# Designing a minibinder against a 2Fe-2S ferredoxin

The target, a 2Fe-2S ferredoxin: MSRITLSITGAQLMSEEEHPSLLAALESHKVCVEYQCREGYCGSCRTRLLAGEVQWLTEPLAFIQPGEILPCCCKARGDIEIEM

The starting minibinder: SGNMPIEELPPEARERVEEIRRMAEEGYSKREVMRAARRFYRFLEENYGEYAIEYANHAKRIVKRVR

The two are predicted to dock like this:
Amino acid sequence: MSRITLSITGAQLMSEEEHPSLLAALESHKVCVEYQCREGYCGSCRTRLLAGEVQWLTEPLAFIQPGEILPCCCKARGDIEIEM
Amino acid sequence: SGNMPIEELPPEARERVEEIRRMAEEGYSKREVMRAARRFYRFLEENYGEYAIEYANHAKRIVKRVR
């Protein structure tokens, strides 16, 4: 179980390991996340990882900058803070 | 979708979102607008409990659009 801090509001939520992705965990808590796909090829869910680490579920097809993640393609590895 | 219309927010929550929107339009810095969004989230948590994250989405979107 991982604590996810949403930096814009300071909100904290807990991600259970059963969720298939960080995106699914966020949506289960009613966090609105922009996306066009759920498979990493469009990049619309692109988010800055401010602290912590992620476990990538698949290699992102979309271009991302260092420090960015795709919630649809990863899970939190321990506690994280993301710019949402 | 988790993206409820702003018209469905309680009146005082809607008023606070509009204040944050005006700050962004008037050129306040991202840090200042984000600070307002954080104060708004505390208000939501205190007054609406489990709905706070969902209601905060409007403020989150405003902050993300500030350059």

Nothing here is measured in a lab: every structure and every outcome comes from computer prediction.

## 1. N57P/K60M

How does the N57P/K60M variant fare against the starting design, our first template? It is predicted to fare far worse.

In the template, the binder's N57, on its third helix, hydrogen-bonds to the backbone of target K30 and C32. Nearby, binder K60 rests against target I8 and M84 and also bonds to the C32 backbone. The variant has no reliable docked structure. Neither new side chain can donate those bonds, and proline tends to disrupt helices, but the two swaps cannot be judged separately.

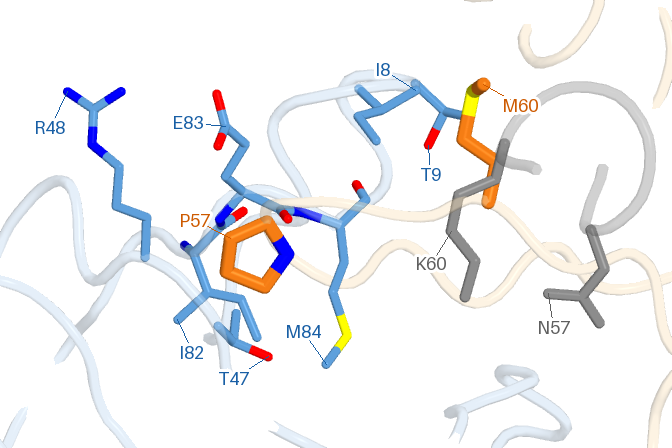
N57P/K60M laid onto the template's pose near target I8, T9 and M84, with old side chains in gray, new ones in orange and target residues in blue. Only one of the repeated predictions is pictured each time, with dashes for its possible hydrogen bonds; the discussion ignores those that don't recur across predictions.

## 2. Y55I

Does Y55I leave predicted binding unchanged? No, it goes down.

Y55 sits on the third helix and makes no consistent contact with the target, yet with isoleucine there the binder's placement becomes uncertain. The contacts don't explain this. The tyrosine may help support the binder's own fold.

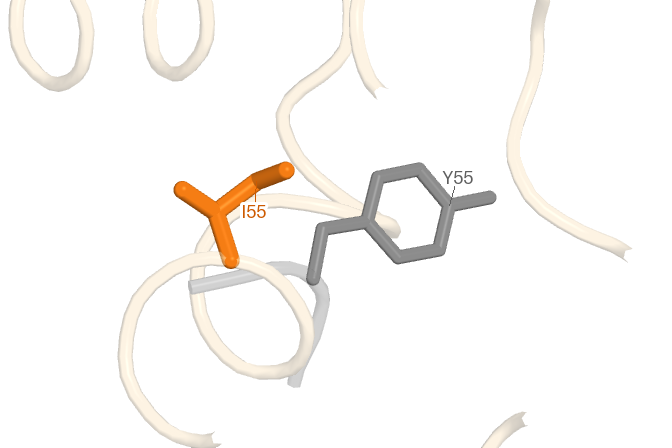
Y55I laid onto the template's pose, with no target residue close enough to draw.

## 3. E54S/A56Q

Is the E54S/A56Q variant expected to bind worse? Yes, far worse.

On the third helix, E54 leans against target K30, while A56 only grazes target T9. The variant finds no convincing pose. Serine gives up a negative charge beside a lysine, and glutamine brings a polar amide to a spot that may prefer a nonpolar group. Either could be responsible.

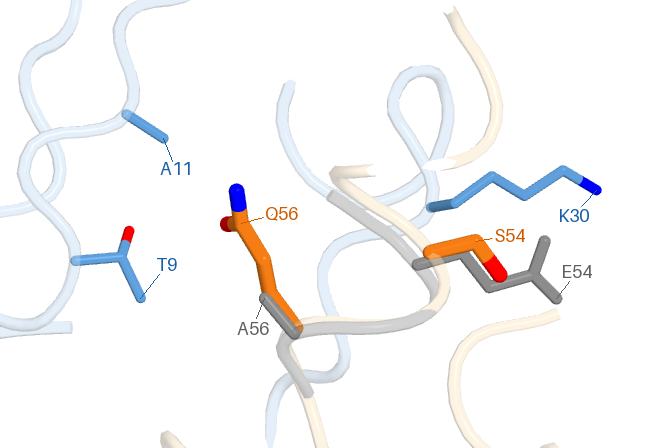
E54S/A56Q laid onto the template's pose, beside target T9, A11 and K30.

## 4. Y41H

How does Y41H compare with the template? It is predicted to do worse.

Y41, on the binder's second helix, lies against T9 and A11 of the target. With histidine, the complex can no longer be modelled with confidence. A smaller, more polar ring probably covers these small residues less well.

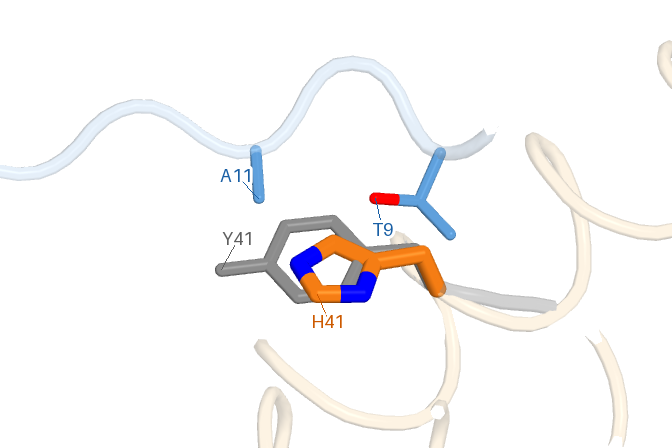
Y41H with target T9 and A11.

## 5. V63D

Is computed binding the same after V63D? No, it falls sharply.

V63, late in the third helix, makes a hydrophobic contact with target I8. The aspartate variant has no dependable pose. A likely reason is that a carboxylate pressed against isoleucine must shed water and gets no polar partner in return.

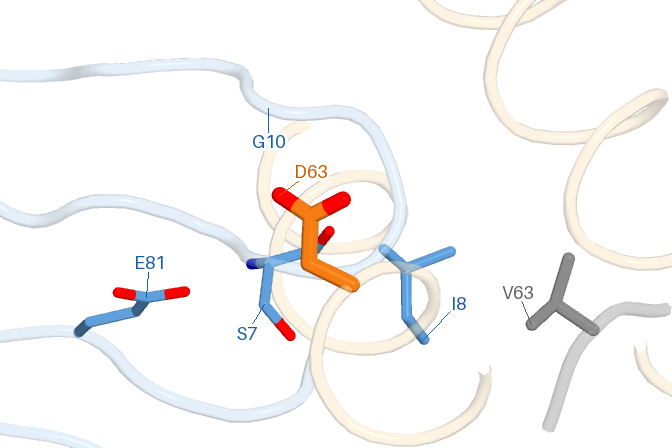
V63D laid onto the template's pose, near target S7, I8, G10 and E81.

## 6. M34L

Will M34L weaken predicted binding? Yes, it comes out worse.

M34 reaches target I8 from the second helix. Leucine is also hydrophobic, yet the variant's docking is unresolved. Perhaps methionine's flexible, unbranched chain fits around I8 in a way that a branched one cannot.

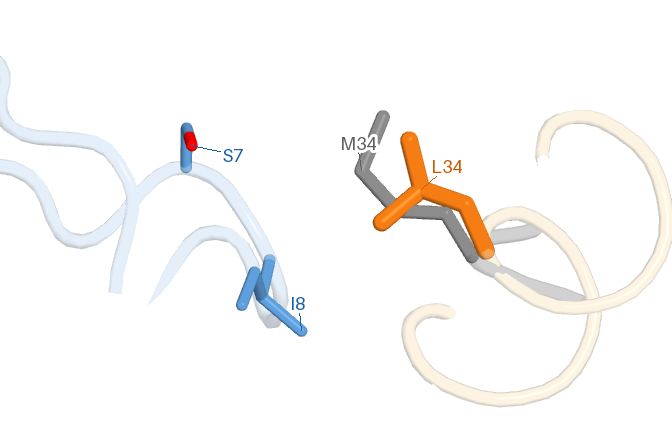
M34L next to target S7 and I8.

## 7. G2D/N57L

How does the G2D/N57L variant fare? In the prediction, it trails the template.

G2, in the binder's opening loop, brushes target K30 and C32, the same residues whose backbone N57 bonds to. No clear pose emerges for the variant. Leucine is about the size of asparagine but cannot make side-chain hydrogen bonds, which could account for the drop. Losing glycine's flexibility may also matter.

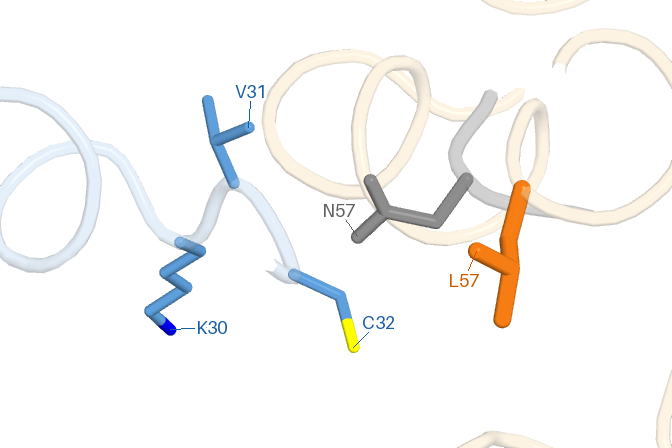
The N57L swap with target K30, V31 and C32.

## 8. E54I/V63I

Does E54I/V63I leave modelled binding where it was? No, it drops a long way.

In the template, E54 touches target K30 and V63 touches target I8, but the variant cannot be placed with any certainty. Isoleucine removes the charge at 54 and adds bulk at 63. Even the mild-looking V63I cannot be cleared, since it is not tested alone.

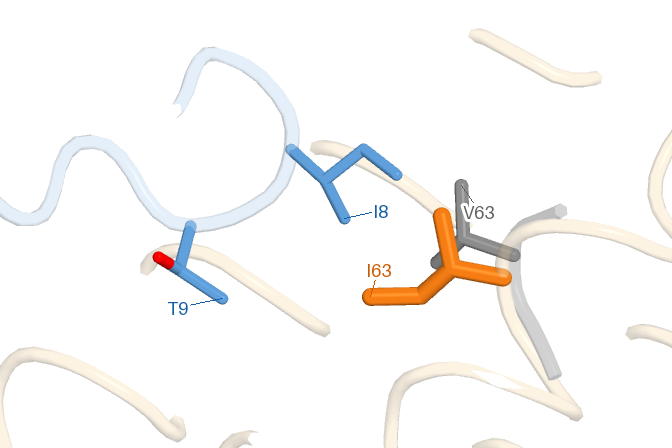
The V63I swap laid onto the template's pose, beside target I8 and T9.

## 9. K60T

Is the K60T variant expected to bind worse? No, far better.

Threonine keeps the lysine's packing against target I8 and M84 but gives up its hydrogen bond to the C32 backbone. Meanwhile, binder N57 gains a contact with target V31. A short, uncharged side chain may be easier to bury here, letting the helix settle against the target. The lost bond appears dispensable. This variant becomes the template.

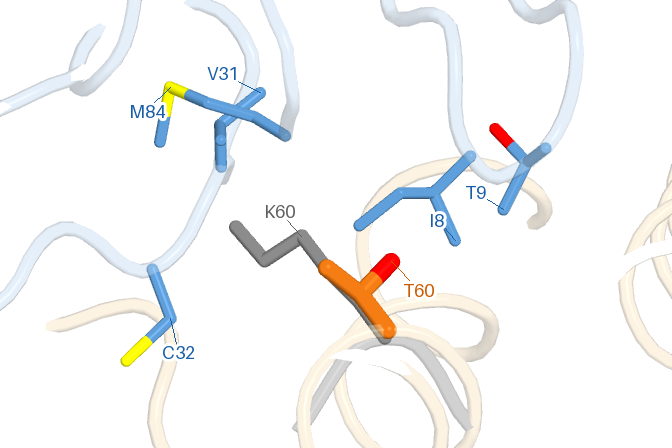
K60T among target I8, T9, V31, C32 and M84.

## 10. R38K/F40A

How does R38K/F40A fare against the new template? It is predicted to fare better.

Both swaps are on the second helix. R38 bonds to the backbone of target S7 and touches T9, whereas K38 drops that bond and lies along both I8 and T9. Position 40 has no lasting target contact with either side chain.

The third helix adjusts too. Binder A56 now packs against target T9, I53 trades target L13 for K30, and E54 loosens from K30. Closer packing around I8 and T9 may explain the gain, though neither swap can claim it alone. Both join K60T in the template.

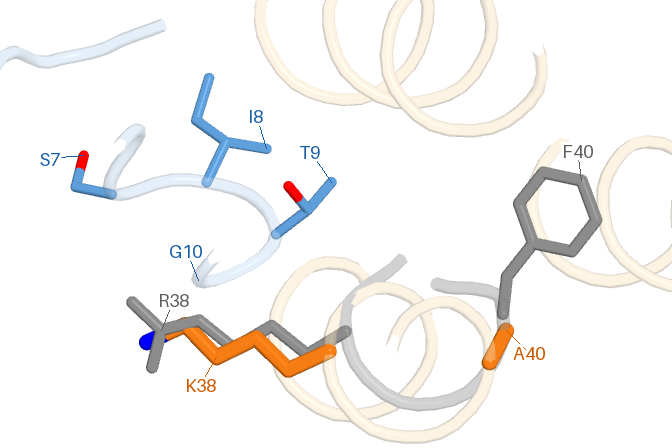
R38K/F40A with target S7, I8, T9 and G10.

## 11. I53W/N57I

Does predicted binding stay level with I53W/N57I? No, it goes down steeply.

I53 rests on target K30 and V31. One helical turn away, N57 bonds to the K30 and C32 backbone while touching V31 and C32. The variant yields no trustworthy pose. Tryptophan may be too large, and isoleucine cannot replace asparagine's hydrogen bonds, so there are two plausible causes.

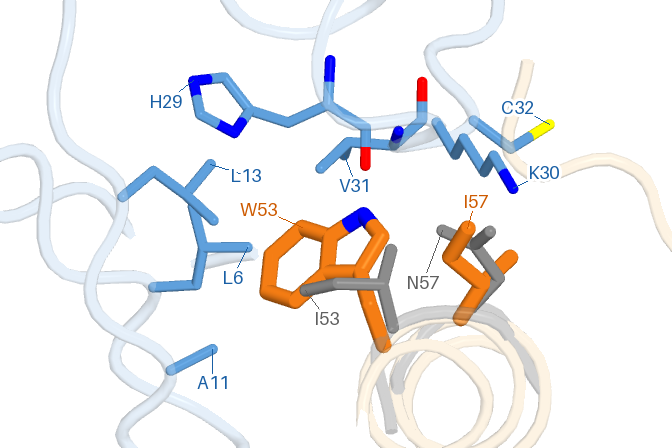
I53W/N57I laid onto the template's pose, near target L13, H29, K30, V31 and C32.

## 12. I53G

Is I53G going to bind worse in the prediction? Yes, by a wide margin.

With glycine, position 53 loses its hold on target K30 and V31. Binder K64 picks up a hydrogen bond to the backbone of target E83, which evidently does not compensate. Isoleucine's hydrophobic packing seems important, and glycine may also loosen the helix.

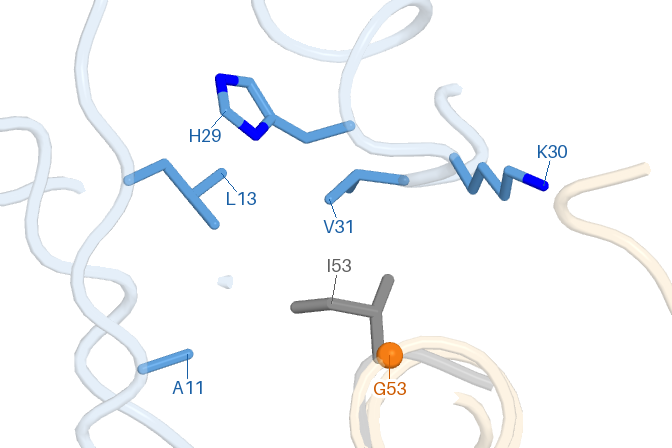
I53G with target A11, L13, H29, K30 and V31.

## 13. E54D/K64L

How does the E54D/K64L variant measure up? It is predicted to do about as well as the template.

E54 now only skims target K30, whereas D54 forms a salt bridge with it. Near the end of the third helix, L64 keeps the lysine's contact with target I8 and adds E83. The backbone of binder E50 also gains a hydrogen bond to K30.

These additions bring no clear benefit. Exposed salt bridges are often worth little because water competes for the charges, or the two swaps may offset each other. Neither is kept.

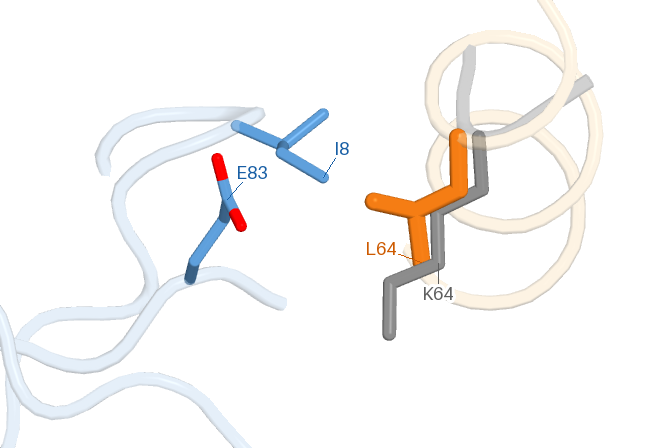
The K64L swap beside target I8 and E83.

## 14. N57D

Does N57D leave expected binding unchanged? No, it is much weaker.

Aspartate has nearly the shape of asparagine, yet D57 loses the hydrogen bonds to target K30 and C32 and retains only a faint touch on C32. Binder K64 also leaves target I8 and bonds to the E83 backbone.

Asparagine's amide can donate hydrogen bonds to backbone carbonyls, while a carboxylate cannot. That probably explains the loss, and it fits the earlier variants with proline, leucine and isoleucine here, none of which has a side-chain donor.

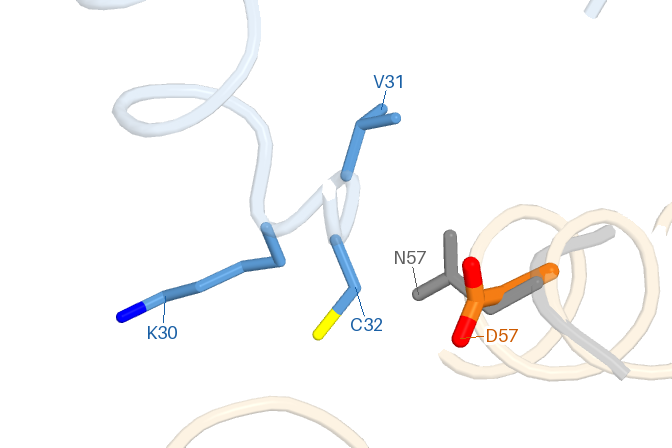
N57D with target K30, V31 and C32.

## 15. S1R/Y41S

Is S1R/Y41S predicted to bind worse? Yes, much worse.

At the binder's N-terminus, neither serine nor arginine holds a contact with the target. S41 still touches target T9 and even bonds to its backbone, but it loses the tyrosine's contact with A11. Together with Y41H, this suggests that broad ring coverage matters more than a polar contact here, although S1R may contribute.

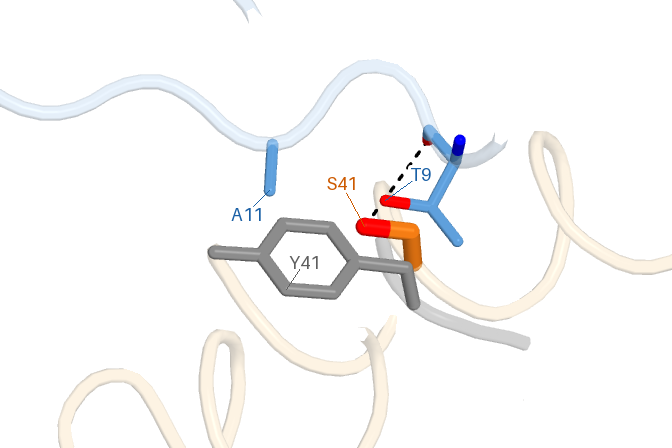
The Y41S swap with target T9 and A11.

## 16. A56L

How does A56L fare against the template? The prediction puts them about level.

A56 touches target T9, and leucine extends that contact to L6 and V31. However, binder T60 loses its contact with target I8, so packing gained in one place may be paid for in another. The template keeps its alanine.

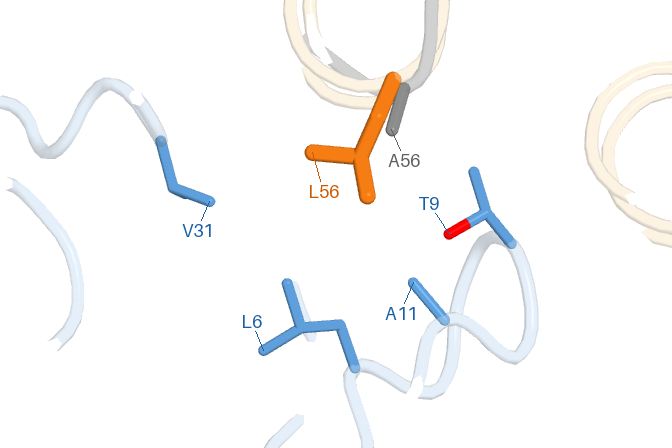
A56L among target L6, T9, A11 and V31.

## What this target wants from a binder

The best design is the template from variant 10, carrying R38K/F40A/K60T. It is predicted to bind far better than the start, with a confidently modelled interface.

Its sequence: SGNMPIEELPPEARERVEEIRRMAEEGYSKREVMRAAKRAYRFLEENYGEYAIEYANHATRIVKRVR

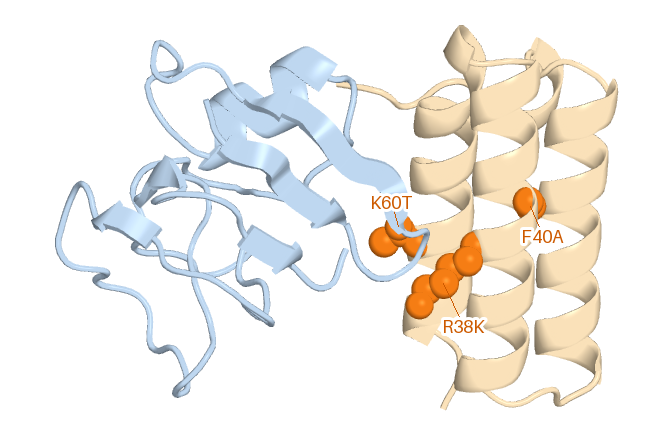
The final complex, with the target in pale blue, the binder in pale orange and the side chains that differ from the start as orange spheres.

The predictions favor a binder that covers two patches. Around target I8, T9 and A11, they favor close, largely nonpolar packing. Binder M34, K38, T60, V63 and K64 surround I8, with T60 also reaching M84, while Y41 and A56 cover T9. Flexible methionine suits 34, a large aromatic ring suits 41, compact threonine suits 60 and hydrophobic valine suits 63. Lysine at 38 is supported only together with F40A, and position 56 tolerates leucine as well as alanine.

Along target K30, V31 and C32, the predictions favor a medium-sized hydrophobic residue at 53 and asparagine's neutral, hydrogen-bonding amide at 57. The backbone of binder G2 also bonds to that of K30. Variants that lose the negative charge at 54 fare poorly, though always alongside another swap.

The changes to avoid, by these predictions, are removing the amide at 57, shrinking 41 or 53, and putting a negative charge at 63. Even M34L and the non-contacting Y55I carry a cost. Extra contacts alone do not earn a better prediction, and both improving variants give up a hydrogen bond while gaining packing.